Antibody Fv design against a Luteimonas STAS domain-containing protein

The site on this STAS domain-containing protein from Luteimonas posed a problem of mixed chemistry. Acidic and basic side chains lay among small residues and exposed backbone, so an antibody had to accommodate both charges while fitting across helices, strands and loops. All structures and binding effects described here were computed, and none was checked by experiment.

Target sequence: MAVATLDRDLGIEASGALKTALAAHLHAPSVELDAGGVERVHTAGLQVLLAWWQARESAGRQTRWSGCSETLRSAAATLGLATALGLDGLDDTHTHNGEQPS

Starting Fv, numbered sequentially along each chain: VH: EVQLQESGPGLVKPSETLSLTCTVSGDSIRNAYLNWIRQPPGRALEWMGYINRMGNTFYSLSLRSRITISRDTSKNQYSLRLSSVTAADTAMYYCALQRNGIFYRYYWGQGTTVTVSS VL: DIVLTQSPSSLSASVGDRVTITCRASESLGDDEEVDLHWFQQKPGKAPKLLIYLTSRLQSGVPSRFSGSGSGTDFTLTISSLQPEDFATYYCQQADPVPYTFGQGTKLEIK

Predicted starting complex, target first:
């Protein structure tokens, strides 16, 4: 499992760096994203993430969240991208402790 | 609670098309990986294929020429078509739903038996 | 296709025994500690149930006596103290890359 840790800042100026960092994992069979440290989000950053995720899905690869900051979750929801990024639903954002989805 | 239920004819004639529907309740199929898995009597599980969150399909190599998986997100259903069936296609057929959120979720239907016989 | 070969195909054991089931892949599933190798339990007449995902992660609601380990081509499922309800057939599955494949199964019988 390759782990891709996202930087604090997914702002407009960081989109190029984000794209480069994600490219290192584009072809990995399985990737786990750690976005627990994301503090700043812009639409451009989310669009880079979405395009990368969709390219992996088109190749039959799966991507998983290991962590997602409330900032990232809220920004994706506000911009209507939560579903496309697999961030919709409370169960997908809870910790693993003590909970089984019904 | 999330539930999956397979439905369709339990008997199919050789050379015809097997067609099954999986109806999902308690969760949306839109962001799930939607699998079909079968099990011939007394034998191992066989992954047949899935349709992913974008609508892309991926199939086992042995079935690729005969299988189609499709979905209807408005009905919260997905389906299996397997053409040109033979007695070797007699099996229990399961639908299975996987979600890759922070909580990993994997739900199976109860299964439905399909017999291929004249 | 990646072929998964389970060993043994069947075994009998007593309540309280430690049981180990192996799964060998025909090619490496990768060098990482956690790869897409999953374990399912199937009791007679029922649909399978996920026990372990990503090699070693215990699914919610599964007893802690179940554990998984392995890397590369060699993987194991361990039951540390067998209970009567553990009578079942166990399957490994590789889910990376497509197409996915299951092992042939290991039938566990309680003496």
């Amino acid at each position: 499992m390759a782990v891709a840790t996202l930087d604090r800042d997914l702002g407009i100026e960081a989109s190029g760096a984000l794209k480069t960092a994600l490219a290192a994992h584009l072809h990995a069979p399985s990737v786990e994203l750690d976005a627990g440290g994301v503090e700043r989000v812009h639409t451009a950053g989310l669009q880079v993430l979405l395009a990368w995720w969709q390219a992996r899905e088109s190749a039959g690869r799966q991507t998983r969240w290991s962590g997602c900051s409330e900032t990232l979750r809220s920004a994706a929801a506000t911009l209507g991208l939560a579903t496309a990024l697999g961030l919709d639903g409370l169960d997908d954002t809870h910790t693993h402790n003590g909970e089984q989805p019904s | 609670e999330v539930q999956l239920q397979e439905s369709g004819p339990g008997l199919v004639k050789p050379s015809e098309t097997l067609s099954l529907t999986c109806t999902v309740s308690g969760d949306s199929i839109r962001n799930a990986y939607l699998n079909w898995i079968r099990q011939p009597p007394g034998r191992a599980l066989e992954w047949m294929g899935y349709i992913n969150r974008m609508g892309n399909t991926f199939y086992s190599l042995s079935l690729r020429s005969r299988i189609t998986i499709s979905r209807d997100t408005s009905k919260n259903q997905y389906s299996l078509r397997l053409s040109s069936v033979t007695a070797a296609d007699t099996a229990m057929y399961y639908c299975a739903l996987q979600r890759n959120g922070i909580f990993y979720r994997y739900y199976w239907g109860q299964g439905t038996t399909v017999t291929v016989s004249s | 296709d990646i072929v998964l070969t389970q060993s043994p195909s069947s075994l009998s054991a007593s309540v309280g025994d430690r049981v180990t089931i192996t799964c060998r892949a025909s090619e490496s599933l990768g060098d990482d500690e956690e790869v897409d190798l999953h374990w399912f339990q199937q009791k007679p007449g029922k649909a399978p149930k996920l026990l372990i995902y990503l090699t070693s992660r215990l699914q919610s609601g599964v007893p802690s006596r179940f554990s998984g380990s392995g890397s590369g081509t060699d993987f194991t499922l361990t039951i540390s103290s067998l209970q009567p309800e553990d009578f079942a057939t166990y399957y490994c599955q590789q889910a990376d890359p497509v197409p996915y494949t299951f092992g042939q199964g290991t039938k566990l019988e309680i003496k």

Initially, the heavy chain lay across target E57, Q62 and D88, while the light chain met target M1, E32 and R64. Each mutant was made from the best design so far, called the template, and compared with it.

1. Heavy Y33D replaced a CDR-H1 tyrosine that hydrogen-bonded to target E57 and packed against E57 and Q62. The mutant scored below the template and was dropped. It had no reliable pose, but a carboxylate beside target E57 would plausibly have been repelled.

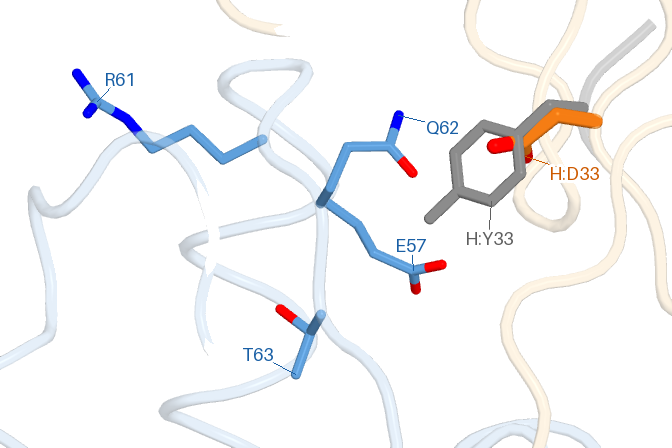
Heavy Y33D near target E57 and Q62, with the old side chain gray, the new one orange and target residues blue. The close-ups each come from a single predicted structure, whose polar contacts are dashed; the description keeps to bonds found in a majority of the models.

2. Heavy G101R put arginine in place of a CDR-H3 glycine that grazed target W65. Predicted affinity decreased sharply, and no dependable pose emerged. Despite the target acids nearby, the loop may have needed glycine's small size or backbone freedom.

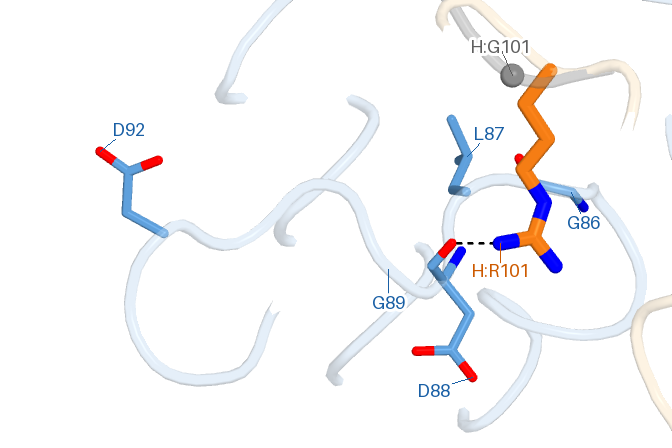
Heavy G101R with target D88, G89 and D92.

3. Heavy R53L and F103P came together. In CDR-H2, R53 had packed on target W53 and formed a salt bridge with E57; in CDR-H3, F103 had rested on target D91, E99 and P101. The pair was predicted to be beneficial and became the template. Heavy L53 only brushed the target and P103 made no persistent contact, but heavy N31 gained packing on target D88, and heavy I102 on target S66. The loops may have settled better, though neither change could be credited alone.

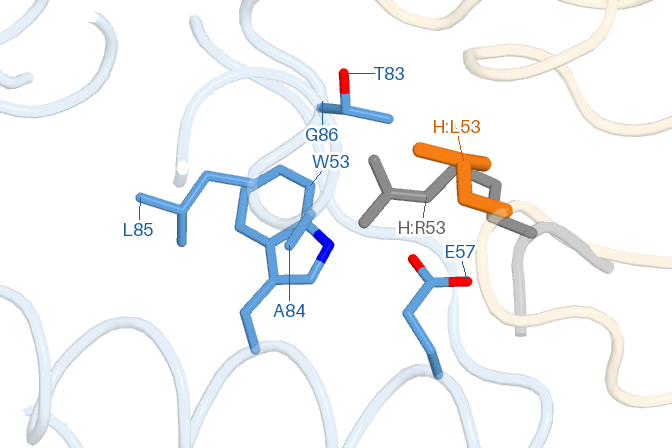
Heavy R53L with target W53, E57 and G86.

4. Heavy N31H and M54D altered an asparagine hydrogen-bonded to target D88 and a methionine packed on target Q54 and E57. This was a much poorer predicted binder, with no trustworthy pose. Aspartate may have repelled target E57, or histidine may have fitted badly beside target D88.

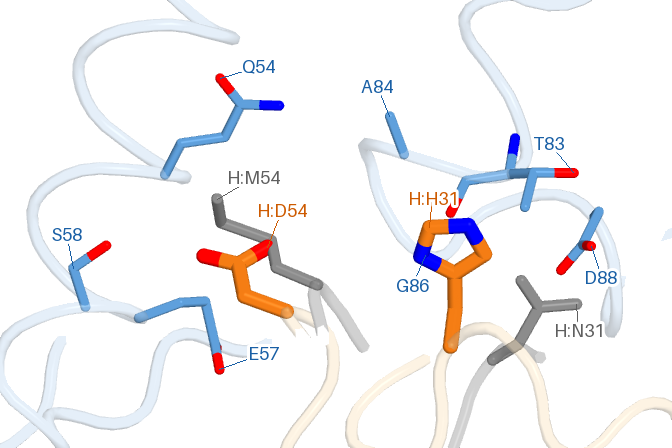
Heavy N31H and M54D with target Q54, E57 and D88.

5. Heavy F58M and Y104P replaced a CDR-H2 ring lying on target A59 and G60 and a CDR-H3 tyrosine at the fringe of target R64. The mutant scored far below the template and could not be placed with confidence. Losing a flat packing face or constraining the loop with proline could each have contributed.

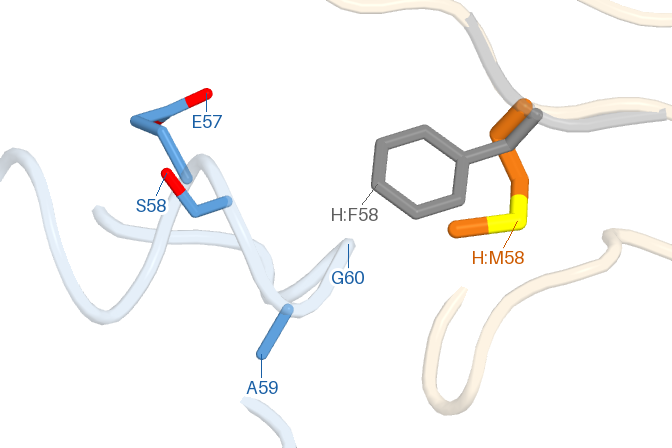
Heavy F58M, laid onto the template's pose, with target A59 and G60.

6. Heavy N52R lengthened a CDR-H2 residue that hydrogen-bonded to both backbone and side chain of target E57. It was predicted to be strongly deleterious, and the pose was uncertain. Arginine offered a complementary charge but was probably too long for these close-range bonds.

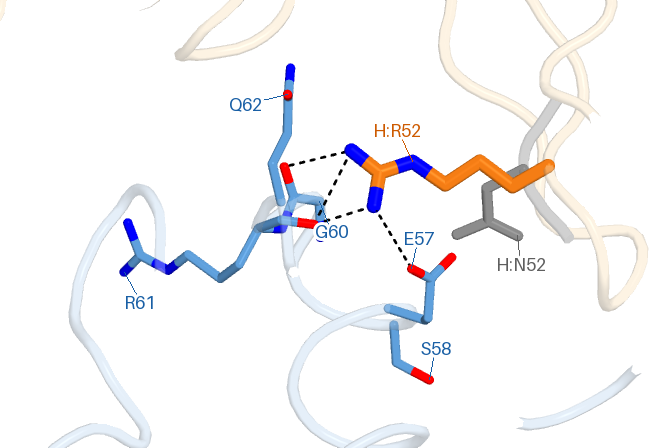
Heavy N52R with target E57, S58 and G60.

7. Heavy Y104Q accompanied light R57F. The tyrosine had skimmed target R64, and the CDR-L2 arginine had formed a salt bridge with target E32. Predicted affinity decreased greatly, leaving no credible pose. Phenylalanine could not have kept that bridge, although losing the tyrosine may also have mattered.

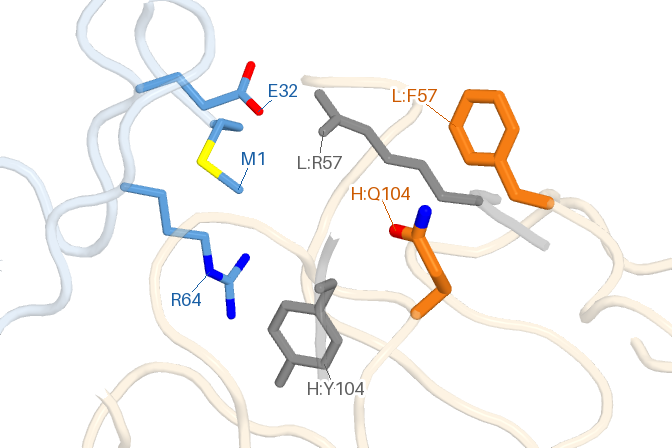
Light R57F and heavy Y104Q with target M1, E32 and R64.

8. Light D36W replaced a CDR-L1 aspartate that hydrogen-bonded to target S30 and paired with target R64. The mutant was a poorer predicted binder. Tryptophan kept a bond to S30 and packed on target M1, S30, Q62 and R64, but the salt bridge was gone. Like charges also drew close: light E34 to target E32, and light R57 to target R64. Added packing apparently did not repay the electrostatic cost.

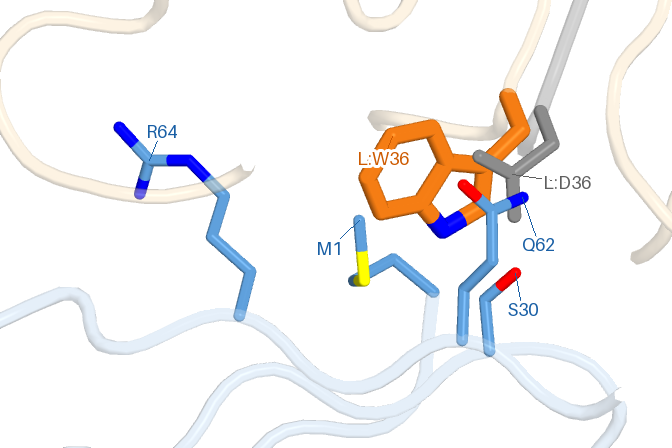
Light D36W with target M1, S30, Q62 and R64.

9. Heavy Y107H changed a CDR-H3 residue with no lasting target contact. It scored far below the template and gave no reliable pose. Contacts did not explain this; the tyrosine may have supported the loop's base.

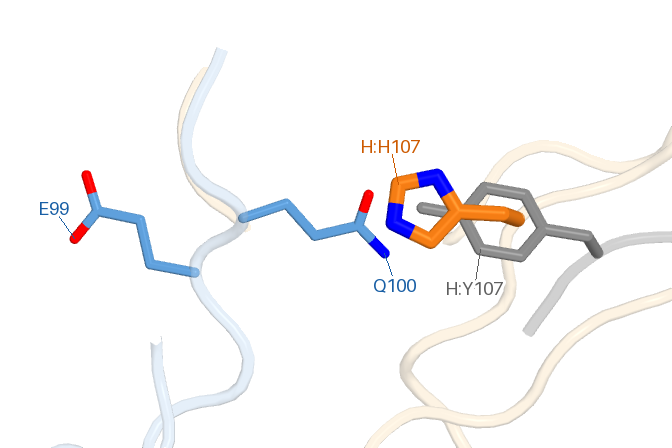
Heavy Y107H with target E99 and Q100.

10. Heavy F58Y added a hydroxyl to the ring on target A59 and G60, while heavy R99L replaced a CDR-H3 arginine then only lightly touching target D88 and G89. The combination was predicted to be highly deleterious, and its placement was unresolved. The hydroxyl may have lacked room, or the acidic target loop may have favored a positive neighbor.

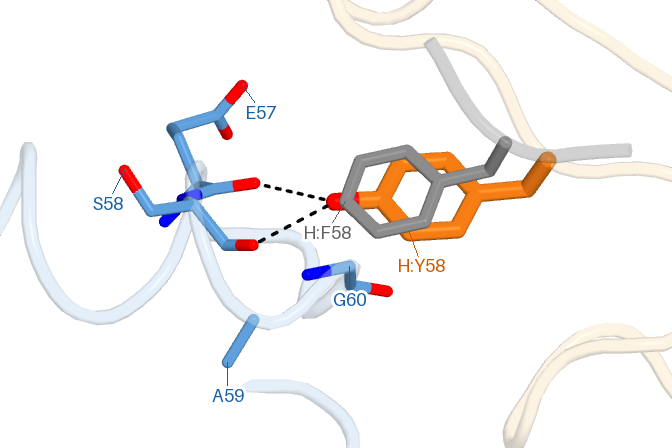
Heavy F58Y with target A59 and G60.

11. Heavy M54S shortened the CDR-H2 methionine packed on target Q54 and E57. Predicted affinity increased, and this became the template. Serine packed on target E57 and hydrogen-bonded to it through both backbone and side chain. Although heavy N100 lost its bond to target Q62, a small neutral donor seemed to suit the glutamate better than a hydrophobic chain did.

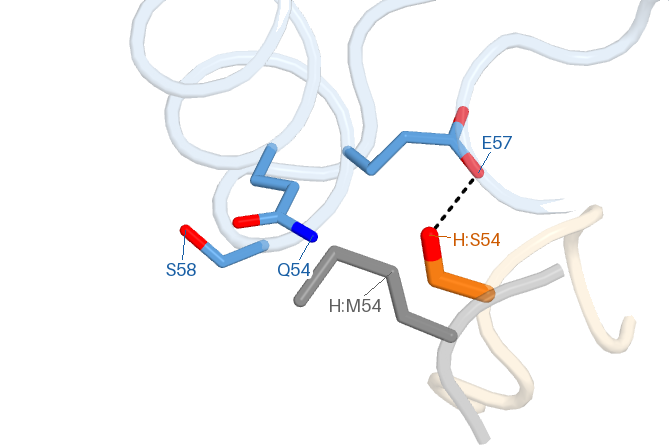
Heavy M54S with target Q54, E57 and S58.

12. Heavy Y33A removed the ring that now packed on target Q62 and hydrogen-bonded to target E57 and the T63 backbone. The change was predicted to be roughly neutral, and tyrosine was kept. Alanine made no steady contact, but the pose shifted, and heavy N100 bonded to target Q62 and packed on R64, perhaps compensating. This suggested that aspartate's earlier penalty came from more than losing the ring.

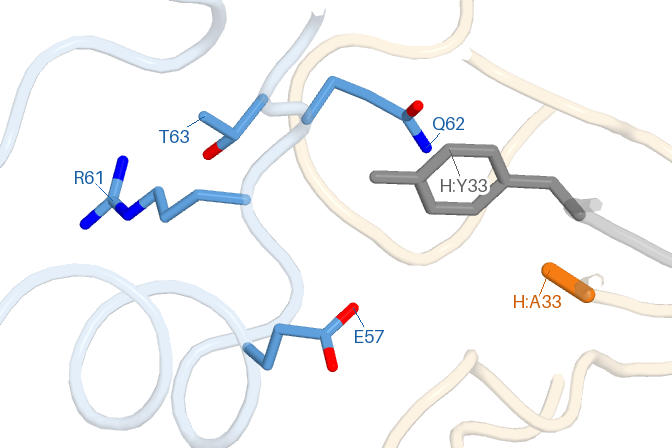
Heavy Y33A with target E57, Q62 and T63.

13. Heavy S54Y and P103R replaced the serine bonded to target E57 and a proline without stable contacts. The mutant scored well below the template, with no convincing pose. Tyrosine may have crowded the bonds around target E57, or arginine may have unsettled CDR-H3.

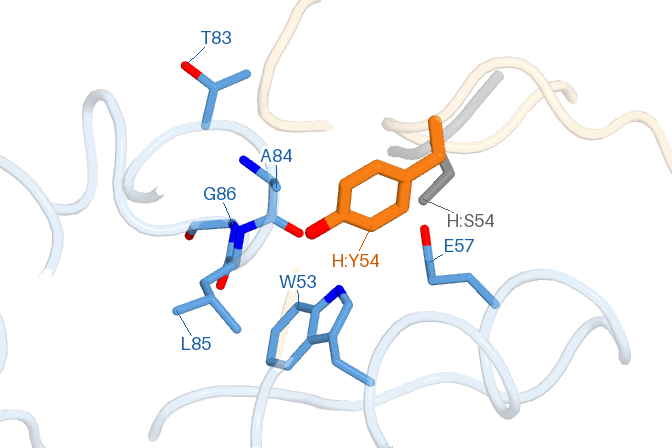
Heavy S54Y, laid onto the template's pose, with target W53 and E57.

14. Heavy N52A trimmed the asparagine that packed on target E57 and bonded to its backbone. Predicted affinity decreased. Alanine scarcely reached that residue and lost the bond. Taken with N52R, this suggested a need for a polar side chain of modest length.

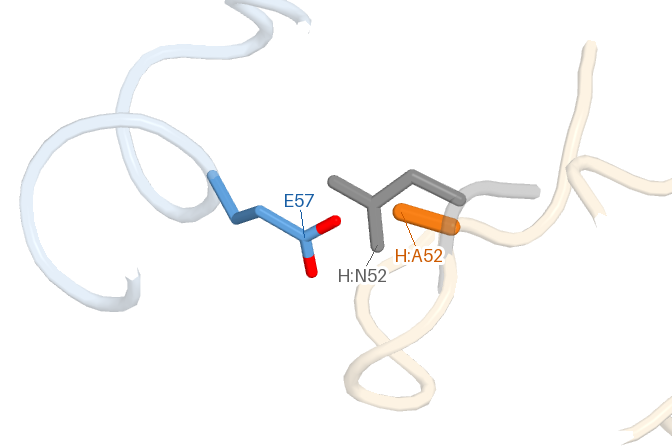
Heavy N52A with target E57.

15. Heavy Y33V and R105S replaced the tyrosine contacting target E57, Q62 and T63 and a CDR-H3 arginine paired with target D92. This was a far poorer predicted binder. It adopted a different pose, with valine on target A59 and serine making no regular contact. Since alanine had been tolerated at heavy 33, valine's branching or the lost salt bridge seemed likelier causes than the missing ring.

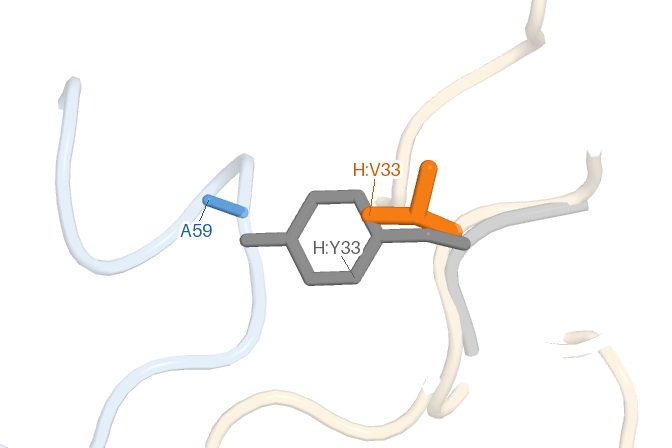
Heavy Y33V, with the old binder laid onto the new pose, near target A59.

16. Heavy Y33I changed the same tyrosine, and heavy N56Q extended a CDR-H2 residue at the edge of target E57 and S58. Together they were predicted to be severely deleterious, and no pose was well defined. A β-branched residue may again have fitted poorly, but glutamine's share was unknown.

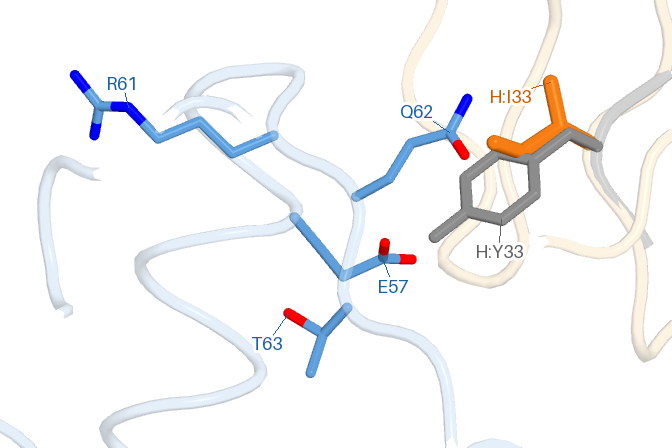
Heavy Y33I, laid onto the template's pose, with target E57, Q62 and T63.

17. Heavy R30S and N31S shortened two CDR-H1 residues. R30 had formed a salt bridge with target D88, while N31 had packed on target G86 and D88 and bonded to the D88 backbone. The mutant scored above the template and replaced it. Heavy S30 only grazed target T83, but heavy S31 hydrogen-bonded to the T83 backbone and to D88. Heavy R99 gained a bond to the target D88 backbone, and heavy N56 to that of target S58. Smaller residues may have allowed closer seating, though their separate effects were not isolated.

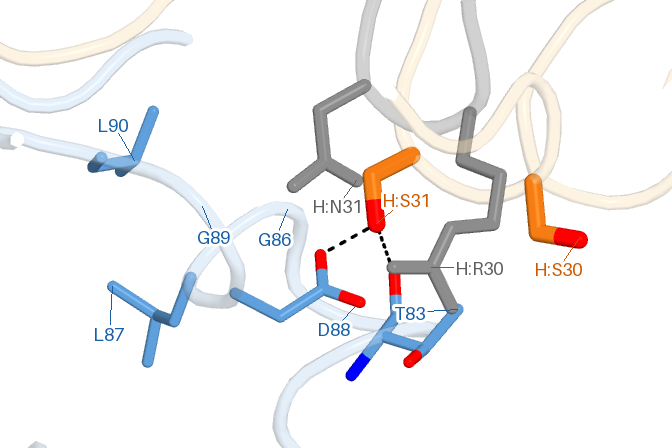
Heavy N31S and R30S with target T83, G86 and D88.

Mutant 17 was the best design overall, carrying heavy R30S, N31S, R53L, M54S and F103P. It scored far above the starting Fv, and its modeled interface was confident.

Final Fv: VH: EVQLQESGPGLVKPSETLSLTCTVSGDSISSAYLNWIRQPPGRALEWMGYINLSGNTFYSLSLRSRITISRDTSKNQYSLRLSSVTAADTAMYYCALQRNGIPYRYYWGQGTTVTVSS VL: DIVLTQSPSSLSASVGDRVTITCRASESLGDDEEVDLHWFQQKPGKAPKLLIYLTSRLQSGVPSRFSGSGSGTDFTLTISSLQPEDFATYYCQQADPVPYTFGQGTKLEIK

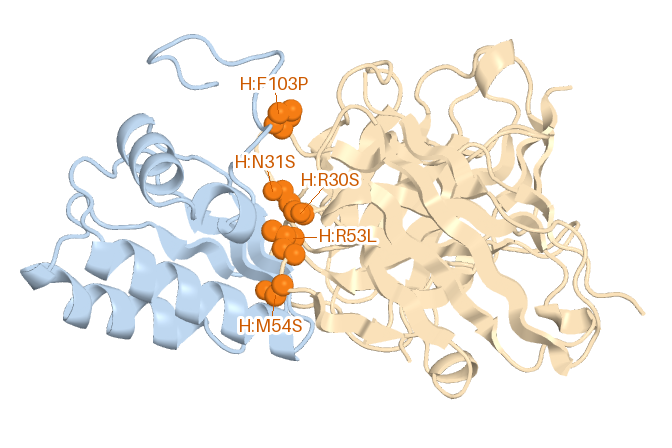
The final complex, with the target pale blue, the binder pale orange and side chains that differ from the start as orange spheres.

The predictions favored compact, neutral hydrogen-bonding residues around target E57: asparagine at heavy 52 and serine at heavy 54. Target D88 was met by serine at heavy 31 and arginine at heavy 99. Heavy Q98, heavy N100 and light Y100 hydrogen-bonded to target Q62, while light D36 and R57 supplied opposite charges for target R64 and E32. Hydrophobic packing came from heavy F58 on target A59 and G60, heavy I102 on target W65 through G67, and light L54 on target M1 and R64.

The predictions disfavored acids near target E57, arginine at heavy 52 or 101, tryptophan in place of light D36, and histidine in place of heavy Y107. Paired changes also cautioned, less conclusively, against β-branching at heavy 33 and replacing heavy F58 or Y104. Overall, the modeled site preferred close-fitting hydrogen bonds and well-placed charges to added bulk.